Client: The target is RNA polymerase subunit RPABC4/transcription elongation factor Spt4, from Propionibacteriales.

Target sequence: MTRLTVRGRRHDHAGARAYVLDRRITGHDSFRPADLLVEGSPSHRTLARVRVLTLDDLTLVCPLPDQPALTQEWEGVLVLPDTPRATDLPADLAASLAAVGITPDRIEEAQRRYLAGFVAEARPGPTRDARVAVAVSAVRRGLAD

Starting minibinder: MSRRERYRRTLRRMISFFKNVIGGAAQWAAENPGDRTVKPFTDDLTFRFGKNLAKTQRKLAAA

Computed backbone of the complex, before any changes:
Amino acid sequence: MTRLTVRGRRHDHAGARAYVLDRRITGHDSFRPADLLVEGSPSHRTLARVRVLTLDDLTLVCPLPDQPALTQEWEGVLVLPDTPRATDLPADLAASLAAVGITPDRIEEAQRRYLAGFVAEARPGPTRDARVAVAVSAVRRGLAD
Amino acid sequence: MSRRERYRRTLRRMISFFKNVIGGAAQWAAENPGDRTVKPFTDDLTFRFGKNLAKTQRKLAAA
């Protein structure tokens, strides 16, 4: 386990919660799964499952749905697995892919990470359904090549 | 294959992926004419994935 002390600041983004980190985490250009331990939250130590994404000069942390609320600014420890596990796709995305005969293992891990984060950012509803449709279309286009 | 060539291949694959997401958004828009949410949705998608595409293209050019 790699453990990194980080500070996060809320970054409003397209209806989804994200936090810009005070440091850039490299080596992964996709929504890498991680755990975030935040101290001084309403519960003494808050554990949130998150995805980590580095864009340009910024690293974002995107909590999964139904994770504990975080304050506008916080300090915590980001826990990165040493051995990357295959990214679990959101259930609705996985089901839509299965309906067209696509198993997650046919998608490269970096792409799975991006798609999982992209869909998970949206709460259930029409926007999320559209993101799932776009994700399935993107995968089909990539496999056709 | 060298480490540099593996890195360049990874960048090319990510470029293709970002283009496929943008293409999927265009297909979704074509399949949903008259939906007033289409333009805000595709603009957001193009902005986000377009930035990733441009950054990845710059990395490949420099590699």
């Amino acid at each position: 386990m790699t453990r990194l002390t980080v500070r996060g600041r809320r970054h409003d983004h397209a209806g989804a919660r994200a936090y810009v980190l005070d440091r850039r985490i490299t080596g992964h250009d996709s929504f890498r799964p991680a755990d975030l331990l935040v101290e001084g939250s309403p519960s003494h130590r808050t554990l949130a499952r998150v995805r980590v994404l580095t864009l340009d000069d910024l690293t974002l942390v995107c909590p999964l749905p139904d994770q504990p609320a975080l304050t506008q600014e916080w300090e915590g420890v980001l826990v990165l697995p040493d051995t990357p596990r295959a990214t679990d796709l959101p259930a609705d995305l996985a089901a839509s892919l299965a309906a067209v005969g696509i198993t997650p293992d046919r998608i490269e891990e970096a792409q799975r990470r991006y798609l999982a984060g992209f869909v998970a950012e949206a709460r259930p509803g029409p926007t999320r359904d559209a993101r799932v449709a776009v994700a399935v279309s993107a995968v089909r286009r990539g496999l056709a090549d | 294959m060298s480490r540099r060539e593996r890195y360049r291949r990874t960048l090319r694959r990510m470029i293709s992926f970002f283009k496929n997401v943008i293409g999927g958004a265009a297909q979704w828009a074509a399949e949903n004419p008259g939906d007033r949410t289409v333009k805000p949705f595709t603009d957001d998608l193009t902005f986000r994935f377009g930035k990733n595409l441009a950054k990845t293209q710059r990395k490949l050019a420099a590699a």

Consultant: Every structure and outcome here is computed, so each verdict reflects a prediction rather than a measurement.

Client: For the first round, evaluate the effect of leucine in place of the binder's Trp28.

Consultant: Predicted affinity decreases. Trp28, on helix 1, rests against the target's Ala130 and Val134, and with leucine there is no reliably modelled complex. The broad ring probably covers that nonpolar patch better.

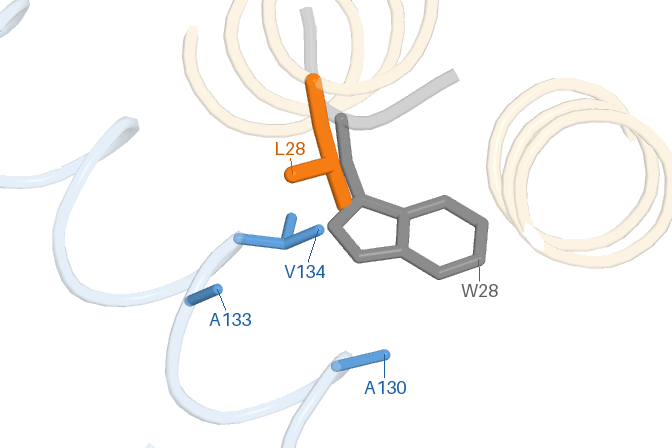
Leucine (orange) in place of Trp28 (gray), with target residues Ala130, Ala133 and Val134 in blue. Here and below, any dashes link polar atoms that lie close in one sampled model; the text follows the consensus of the predictions, so the two can differ.

Client: Is isoleucine in place of Ala25 likely to harm binding?

Consultant: Yes, it is predicted to be harmful. Ala25, on helix 1, lies against the target's Val134. The variant cannot be placed with confidence, perhaps because a branched side chain needs more room.

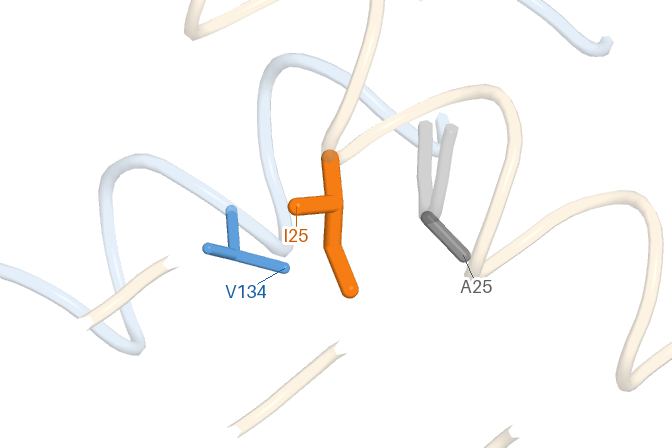
Isoleucine in place of Ala25, beside target Val134.

Client: Does the binder bind better with glutamate in place of Arg48?

Consultant: No, it is predicted to bind worse. Arg48, on helix 2, forms a salt bridge with the target's Glu121, despite sitting near its Arg131. The swap leaves the binding mode uncertain, plausibly because that attraction turns into repulsion.

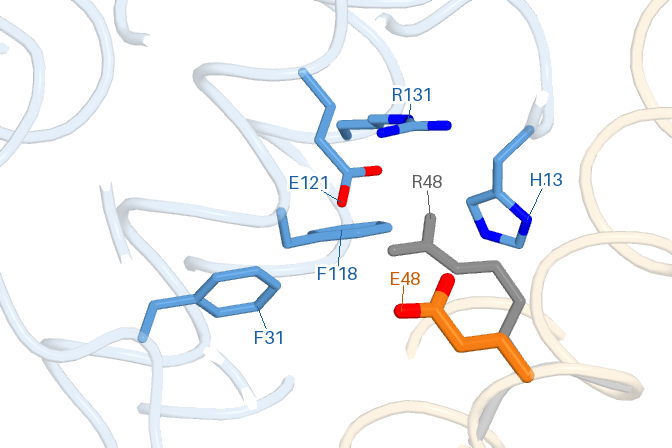
Glutamate in place of Arg48, overlaid on the earlier pose near target Glu121 and Arg131.

Client: What happens to affinity with tyrosine in place of Asn20?

Consultant: Computed affinity falls. Asn20, on helix 1, sits against the target's Ala138 and Arg141. No dependable arrangement emerges with tyrosine, whose ring may be too bulky there.

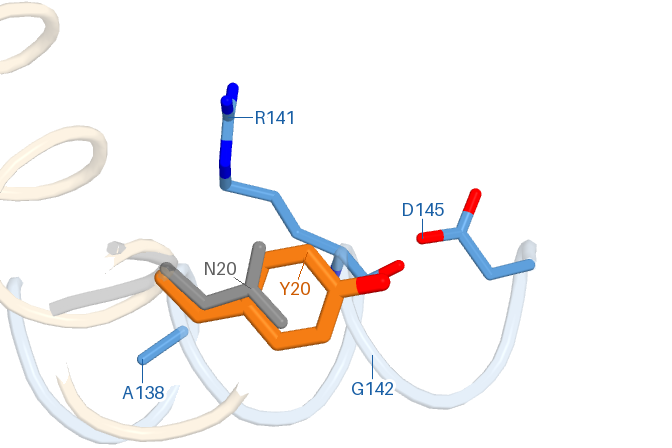
Tyrosine in place of Asn20, overlaid on the earlier pose near target Ala138 and Arg141.

Client: Is leucine in place of Phe17 a neutral swap?

Consultant: No, it brings a large predicted benefit and becomes the baseline. Leucine keeps this helix 1 position's contacts with the target's Gln111, Tyr114 and Leu115. Nearby, binder Arg13 gains packing against target Glu108 and a backbone hydrogen bond to Gln111, while binder Met14 reaches target Ala110. The smaller side chain seems to let the helix settle closer.

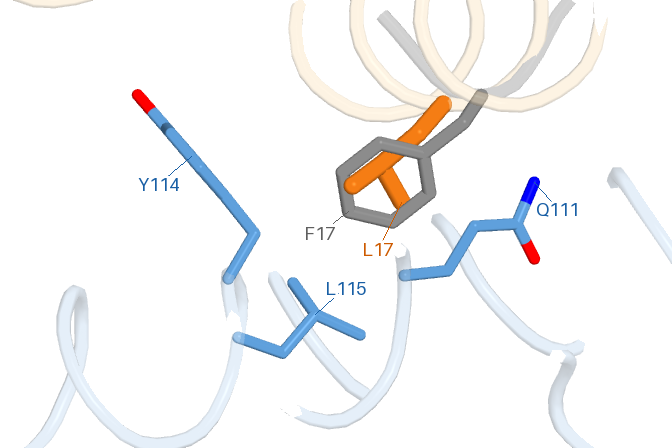
Leucine in place of Phe17, with target Gln111, Tyr114 and Leu115.

Client: On that baseline, evaluate isoleucine in place of Phe41.

Consultant: Predicted affinity decreases. Phe41, on helix 2, spans the target's Ala130, Arg131 and Val134, whereas isoleucine reaches only Ala130. The lost coverage is the likely cost.

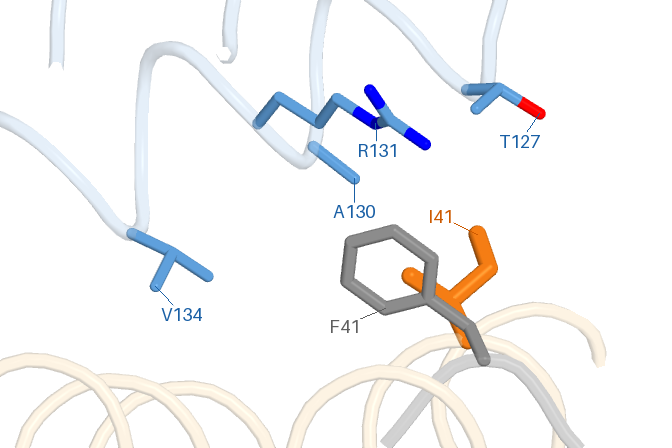
Isoleucine in place of Phe41, with target Ala130, Arg131 and Val134.

Client: Is tyrosine in place of Asn52, together with aspartate in place of Lys59, likely to be harmful?

Consultant: Yes, the expected harm is large. On helix 2, position 52 trades a hydrogen bond to the target's Tyr114 for packing against it and Leu55. Position 59 sheds a like-charge encounter with target Arg24 but finds no stable partner. Binder Val21 also loses target Ala138, and binder Gln27 its hydrogen bond to target Arg141. Neither swap can be blamed alone.

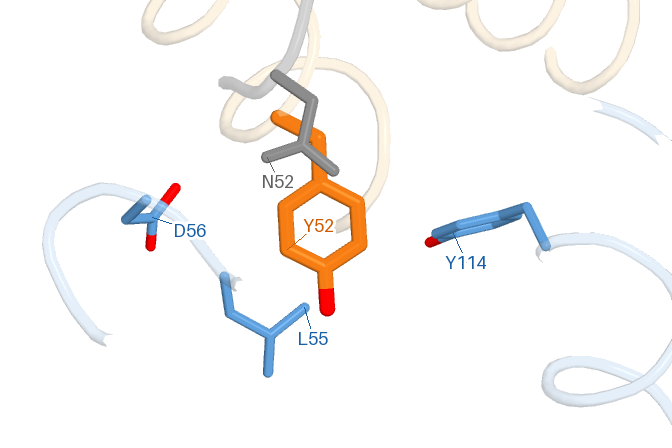
Tyrosine in place of Asn52, with target Leu55, Asp56 and Tyr114.

Client: Is binding better with glutamine in place of Leu17 and isoleucine in place of Phe49?

Consultant: No, it is predicted to be far worse. Leu17 touches the target's Gln111, Tyr114 and Leu115, while Phe49, on helix 2, covers its Tyr114 and Phe118. The variant has no trustworthy placement. Added polarity, the missing ring or both could be responsible.

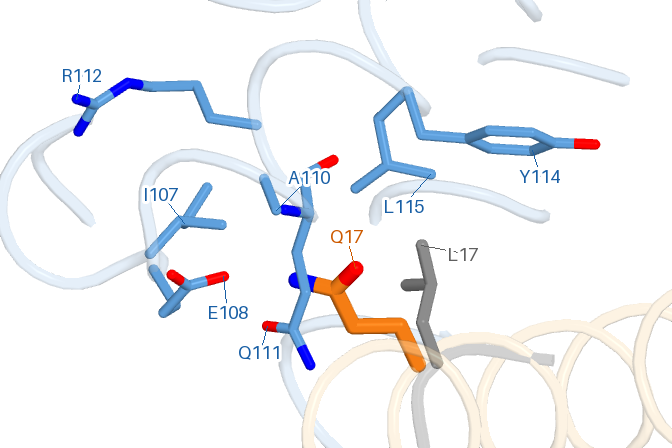
Glutamine in place of Leu17, overlaid on the earlier pose near target Gln111, Tyr114 and Leu115.

Client: What happens with isoleucine in place of Trp28?

Consultant: Modelled affinity falls sharply. Where tryptophan covers the target's Ala130 and Val134, isoleucine only grazes Val134. Binder Ala25 loses Val134, and binder Gln27 its hydrogen bond to target Ser137, although binder Arg48 gains target Phe118. As with leucine, being hydrophobic appears insufficient without the ring's reach.

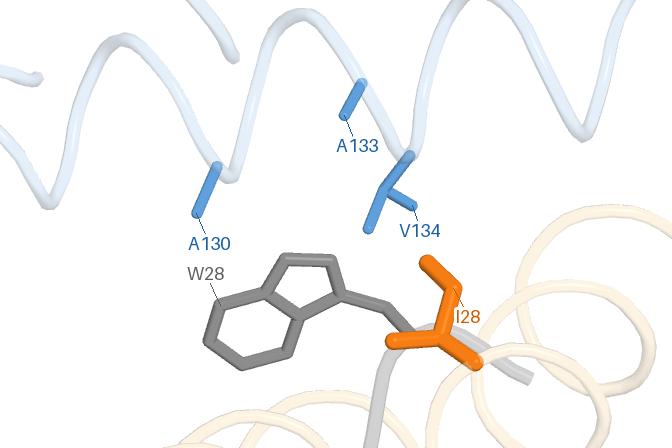
Isoleucine in place of Trp28, with target Ala130, Ala133 and Val134.

Client: Is leucine in place of Phe41 neutral?

Consultant: No, it is predicted to be very detrimental. Like isoleucine, leucine keeps the target's Ala130 but gives up Arg131 and Val134. A new contact between binder Trp28 and target Ala133 apparently cannot compensate.

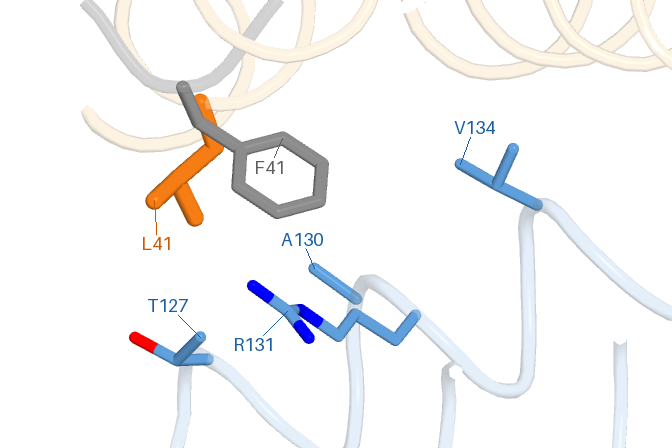
Leucine in place of Phe41, with target Ala130, Arg131 and Val134.

Client: In this round, evaluate leucine in place of Arg13.

Consultant: Predicted affinity increases, and the swap joins the baseline. On helix 1, Leu13 keeps the packing against target Glu108 and the backbone hydrogen bond to Gln111, and now also leans on Gln111, which binder Met14 releases. Binder Arg9 gains a salt bridge with Glu108. Having Leu13 pack while Arg9 pairs with the charge may suit this patch better.

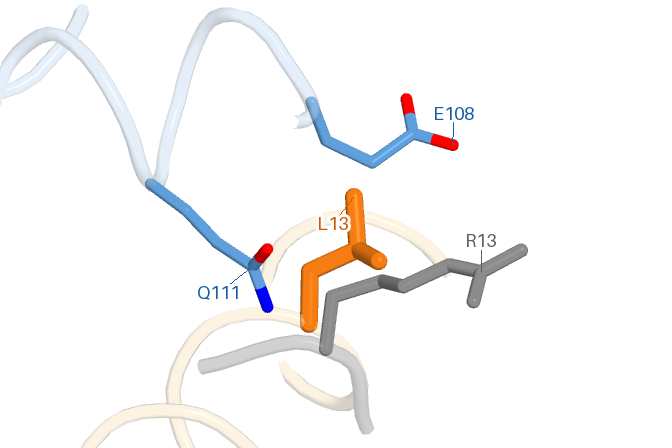
Leucine in place of Arg13, with target Glu108 and Gln111.

Client: Is tryptophan in place of Leu17 likely to hurt binding?

Consultant: Yes, severely, according to the prediction. Leucine's fit against the target's Gln111, Tyr114 and Leu115 gives way to an uncertain complex. Since phenylalanine also trails leucine, this site probably has little room for rings.

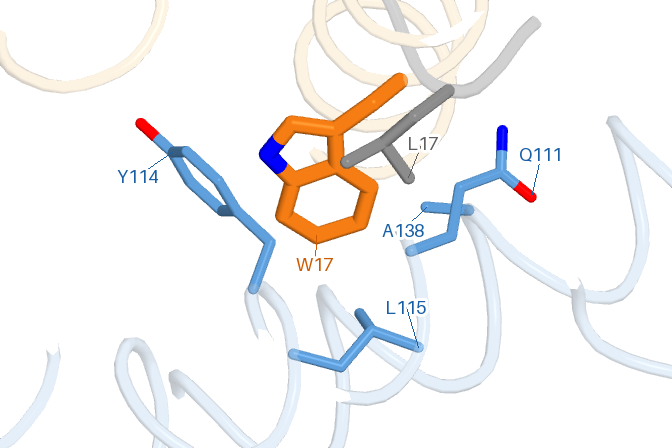
Tryptophan in place of Leu17, with target Gln111, Tyr114 and Leu115.

Client: Does it bind better with glutamate in place of Lys55?

Consultant: No, predicted binding is about the same, so the baseline keeps lysine. Lys55, on helix 2, touches the target's Asp56, while glutamate makes no lasting contact. That interaction seems to contribute little.

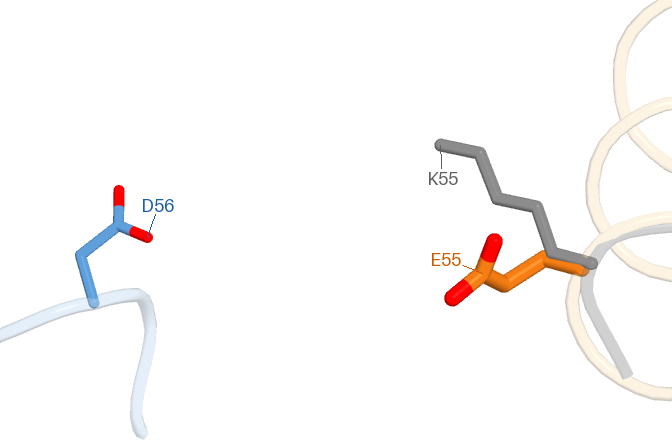
Glutamate in place of Lys55, near target Asp56.

Client: What happens with glutamate in place of Leu17 and methionine in place of Asn52?

Consultant: Computed affinity falls steeply. Leu17 nestles against the target's Gln111, Tyr114 and Leu115, and binder Asn52 hydrogen bonds to Tyr114, but the variant finds no convincing position. Burying a charge and removing a polar partner could both hurt, and this round cannot separate them.

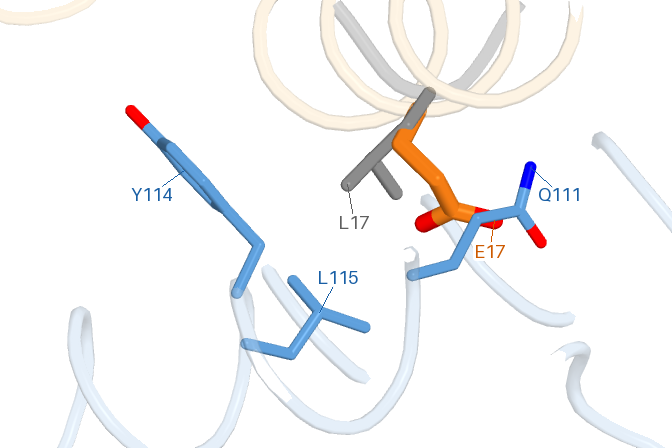
Glutamate in place of Leu17, overlaid on the earlier pose near target Gln111, Tyr114 and Leu115.

Client: Is tyrosine in place of the binder's Gly24 a neutral change?

Consultant: No, the predicted loss is large. Gly24, on helix 1, just brushes the target's Val134, Ser137 and Arg141. Tyrosine presses against Val134 and Ser137, and binder Met14, Asn20 and Val21 gain contacts, while binder Ala25 loses Val134. The contacts alone do not explain the drop, though the ring may disturb how the helix sits.

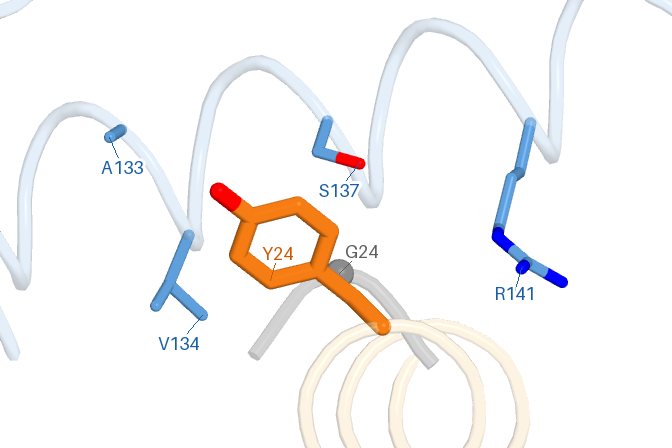
Tyrosine in place of Gly24, with target Val134, Ser137 and Arg141.

Client: Evaluate the effect of valine in place of Asp44.

Consultant: Expected affinity decreases. Asp44, on helix 2, only skims the target's Ala14 in this baseline, and valine has no consistent partner. The cost may be indirect, since binder Phe41 loses target Val134 and binder Lys55 loses target Asp56.

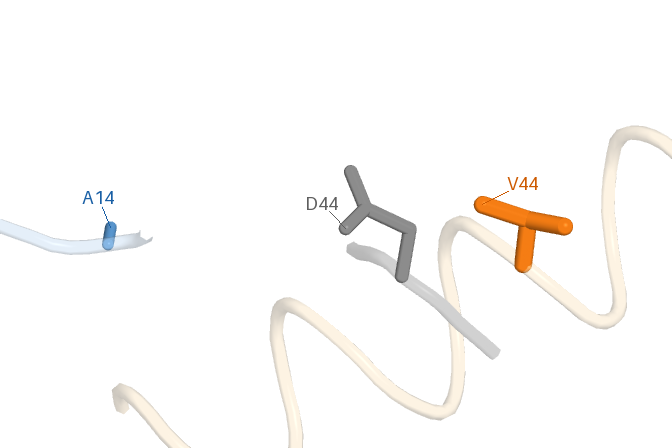
Valine in place of Asp44, near target Ala14.

Client: Is glutamine in place of Phe18 likely to be harmful?

Consultant: Yes, it is predicted to be very harmful. Phe18, on helix 1, lies against the target's Tyr114, which glutamine hardly reaches. Binder Asn52 also loses its hydrogen bond to that tyrosine, suggesting that the aromatic contact supports its neighbors.

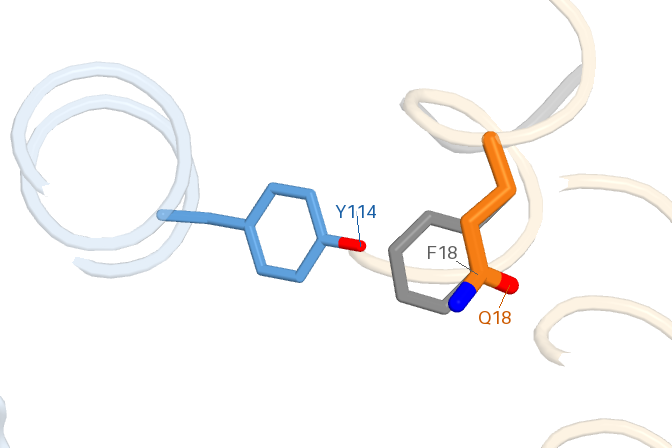
Glutamine in place of Phe18, beside target Tyr114.

Client: Is binding better with leucine in place of Val21 and isoleucine in place of Phe41?

Consultant: Yes, it is predicted to be far better, and both swaps enter the baseline. On helix 1, Val21 touches only the target's Ala138, while leucine adds Tyr114, Leu115 and Val134. Ile41 again keeps only target Ala130, and binder Lys55 stops packing against target Asp56. Because Ile41 alone hurts an earlier baseline, Leu21 probably supplies the gain, though it is not tried alone.

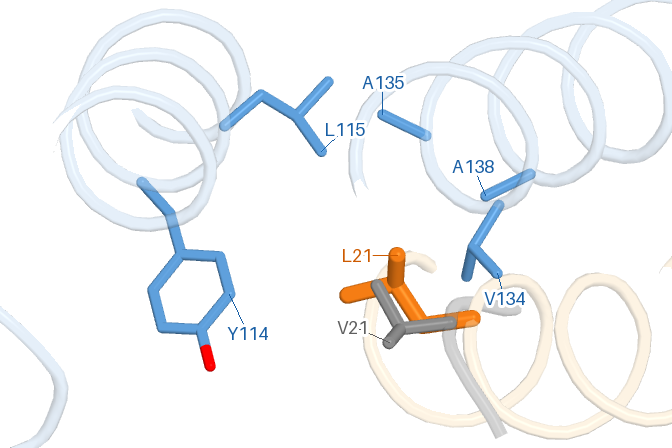
Leucine in place of Val21, with target Tyr114, Leu115, Val134 and Ala138.

Client: What happens with tyrosine in place of Leu21?

Consultant: Predicted affinity falls a long way. Tyrosine keeps leucine's partners and adds the target's Phe118 and Ala135, but binder Leu17 loses target Leu115. The ring may crowd the site even as it touches more of it.

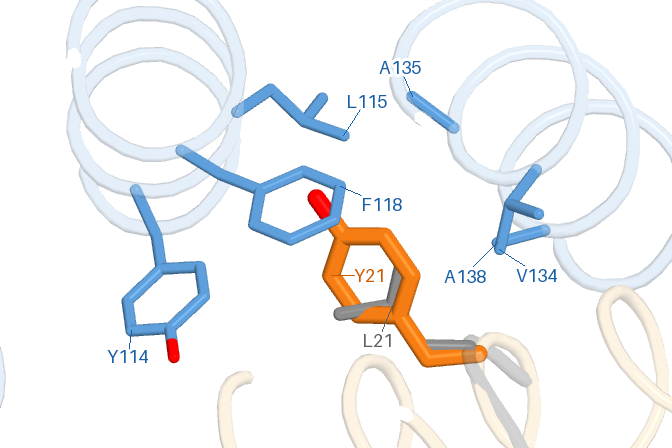
Tyrosine in place of Leu21, with target Tyr114, Leu115, Phe118, Val134, Ala135 and Ala138.

Client: Which design ranks best overall?

Consultant: The one carrying Leu13, Leu17, Leu21 and Ile41. It has a confidently modelled interface and is predicted to bind far better than the start.

Its sequence: MSRRERYRRTLRLMISLFKNLIGGAAQWAAENPGDRTVKPITDDLTFRFGKNLAKTQRKLAAA

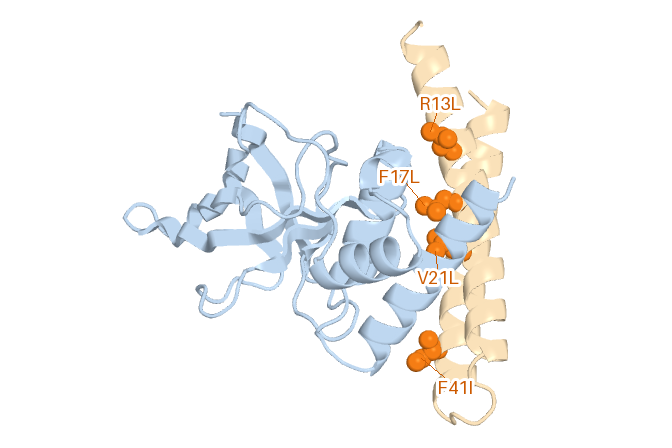
The whole final complex, with the target pale blue, the binder pale orange and side chains that differ from the start as orange spheres.

Client: So what does this target want from a binder?

Consultant: The predictions favor well-sized hydrophobic side chains against the target's helical surface around Tyr114, Leu115, Phe118, Val134 and Ala138. On the binder's helix 1, that means leucine at 13, 17 and 21, aromatic rings at 18 and 28, and small residues at 24 and 25.

On helix 2, they favor Arg48 opposite the target's Glu121, and aspartate over valine at 44. Phenylalanine wins the single-swap comparisons at 41, even though the best design carries isoleucine. Phe49 and Asn52 look worth keeping, on evidence from paired swaps only, while position 55 tolerates a charge reversal.

They argue against large rings at binder positions 17, 20, 21 and 24, smaller aliphatic side chains at 28, a negative charge at 48, and polar replacements at 18 and probably 17. Extra contacts appear to help only when the side chain fits the space.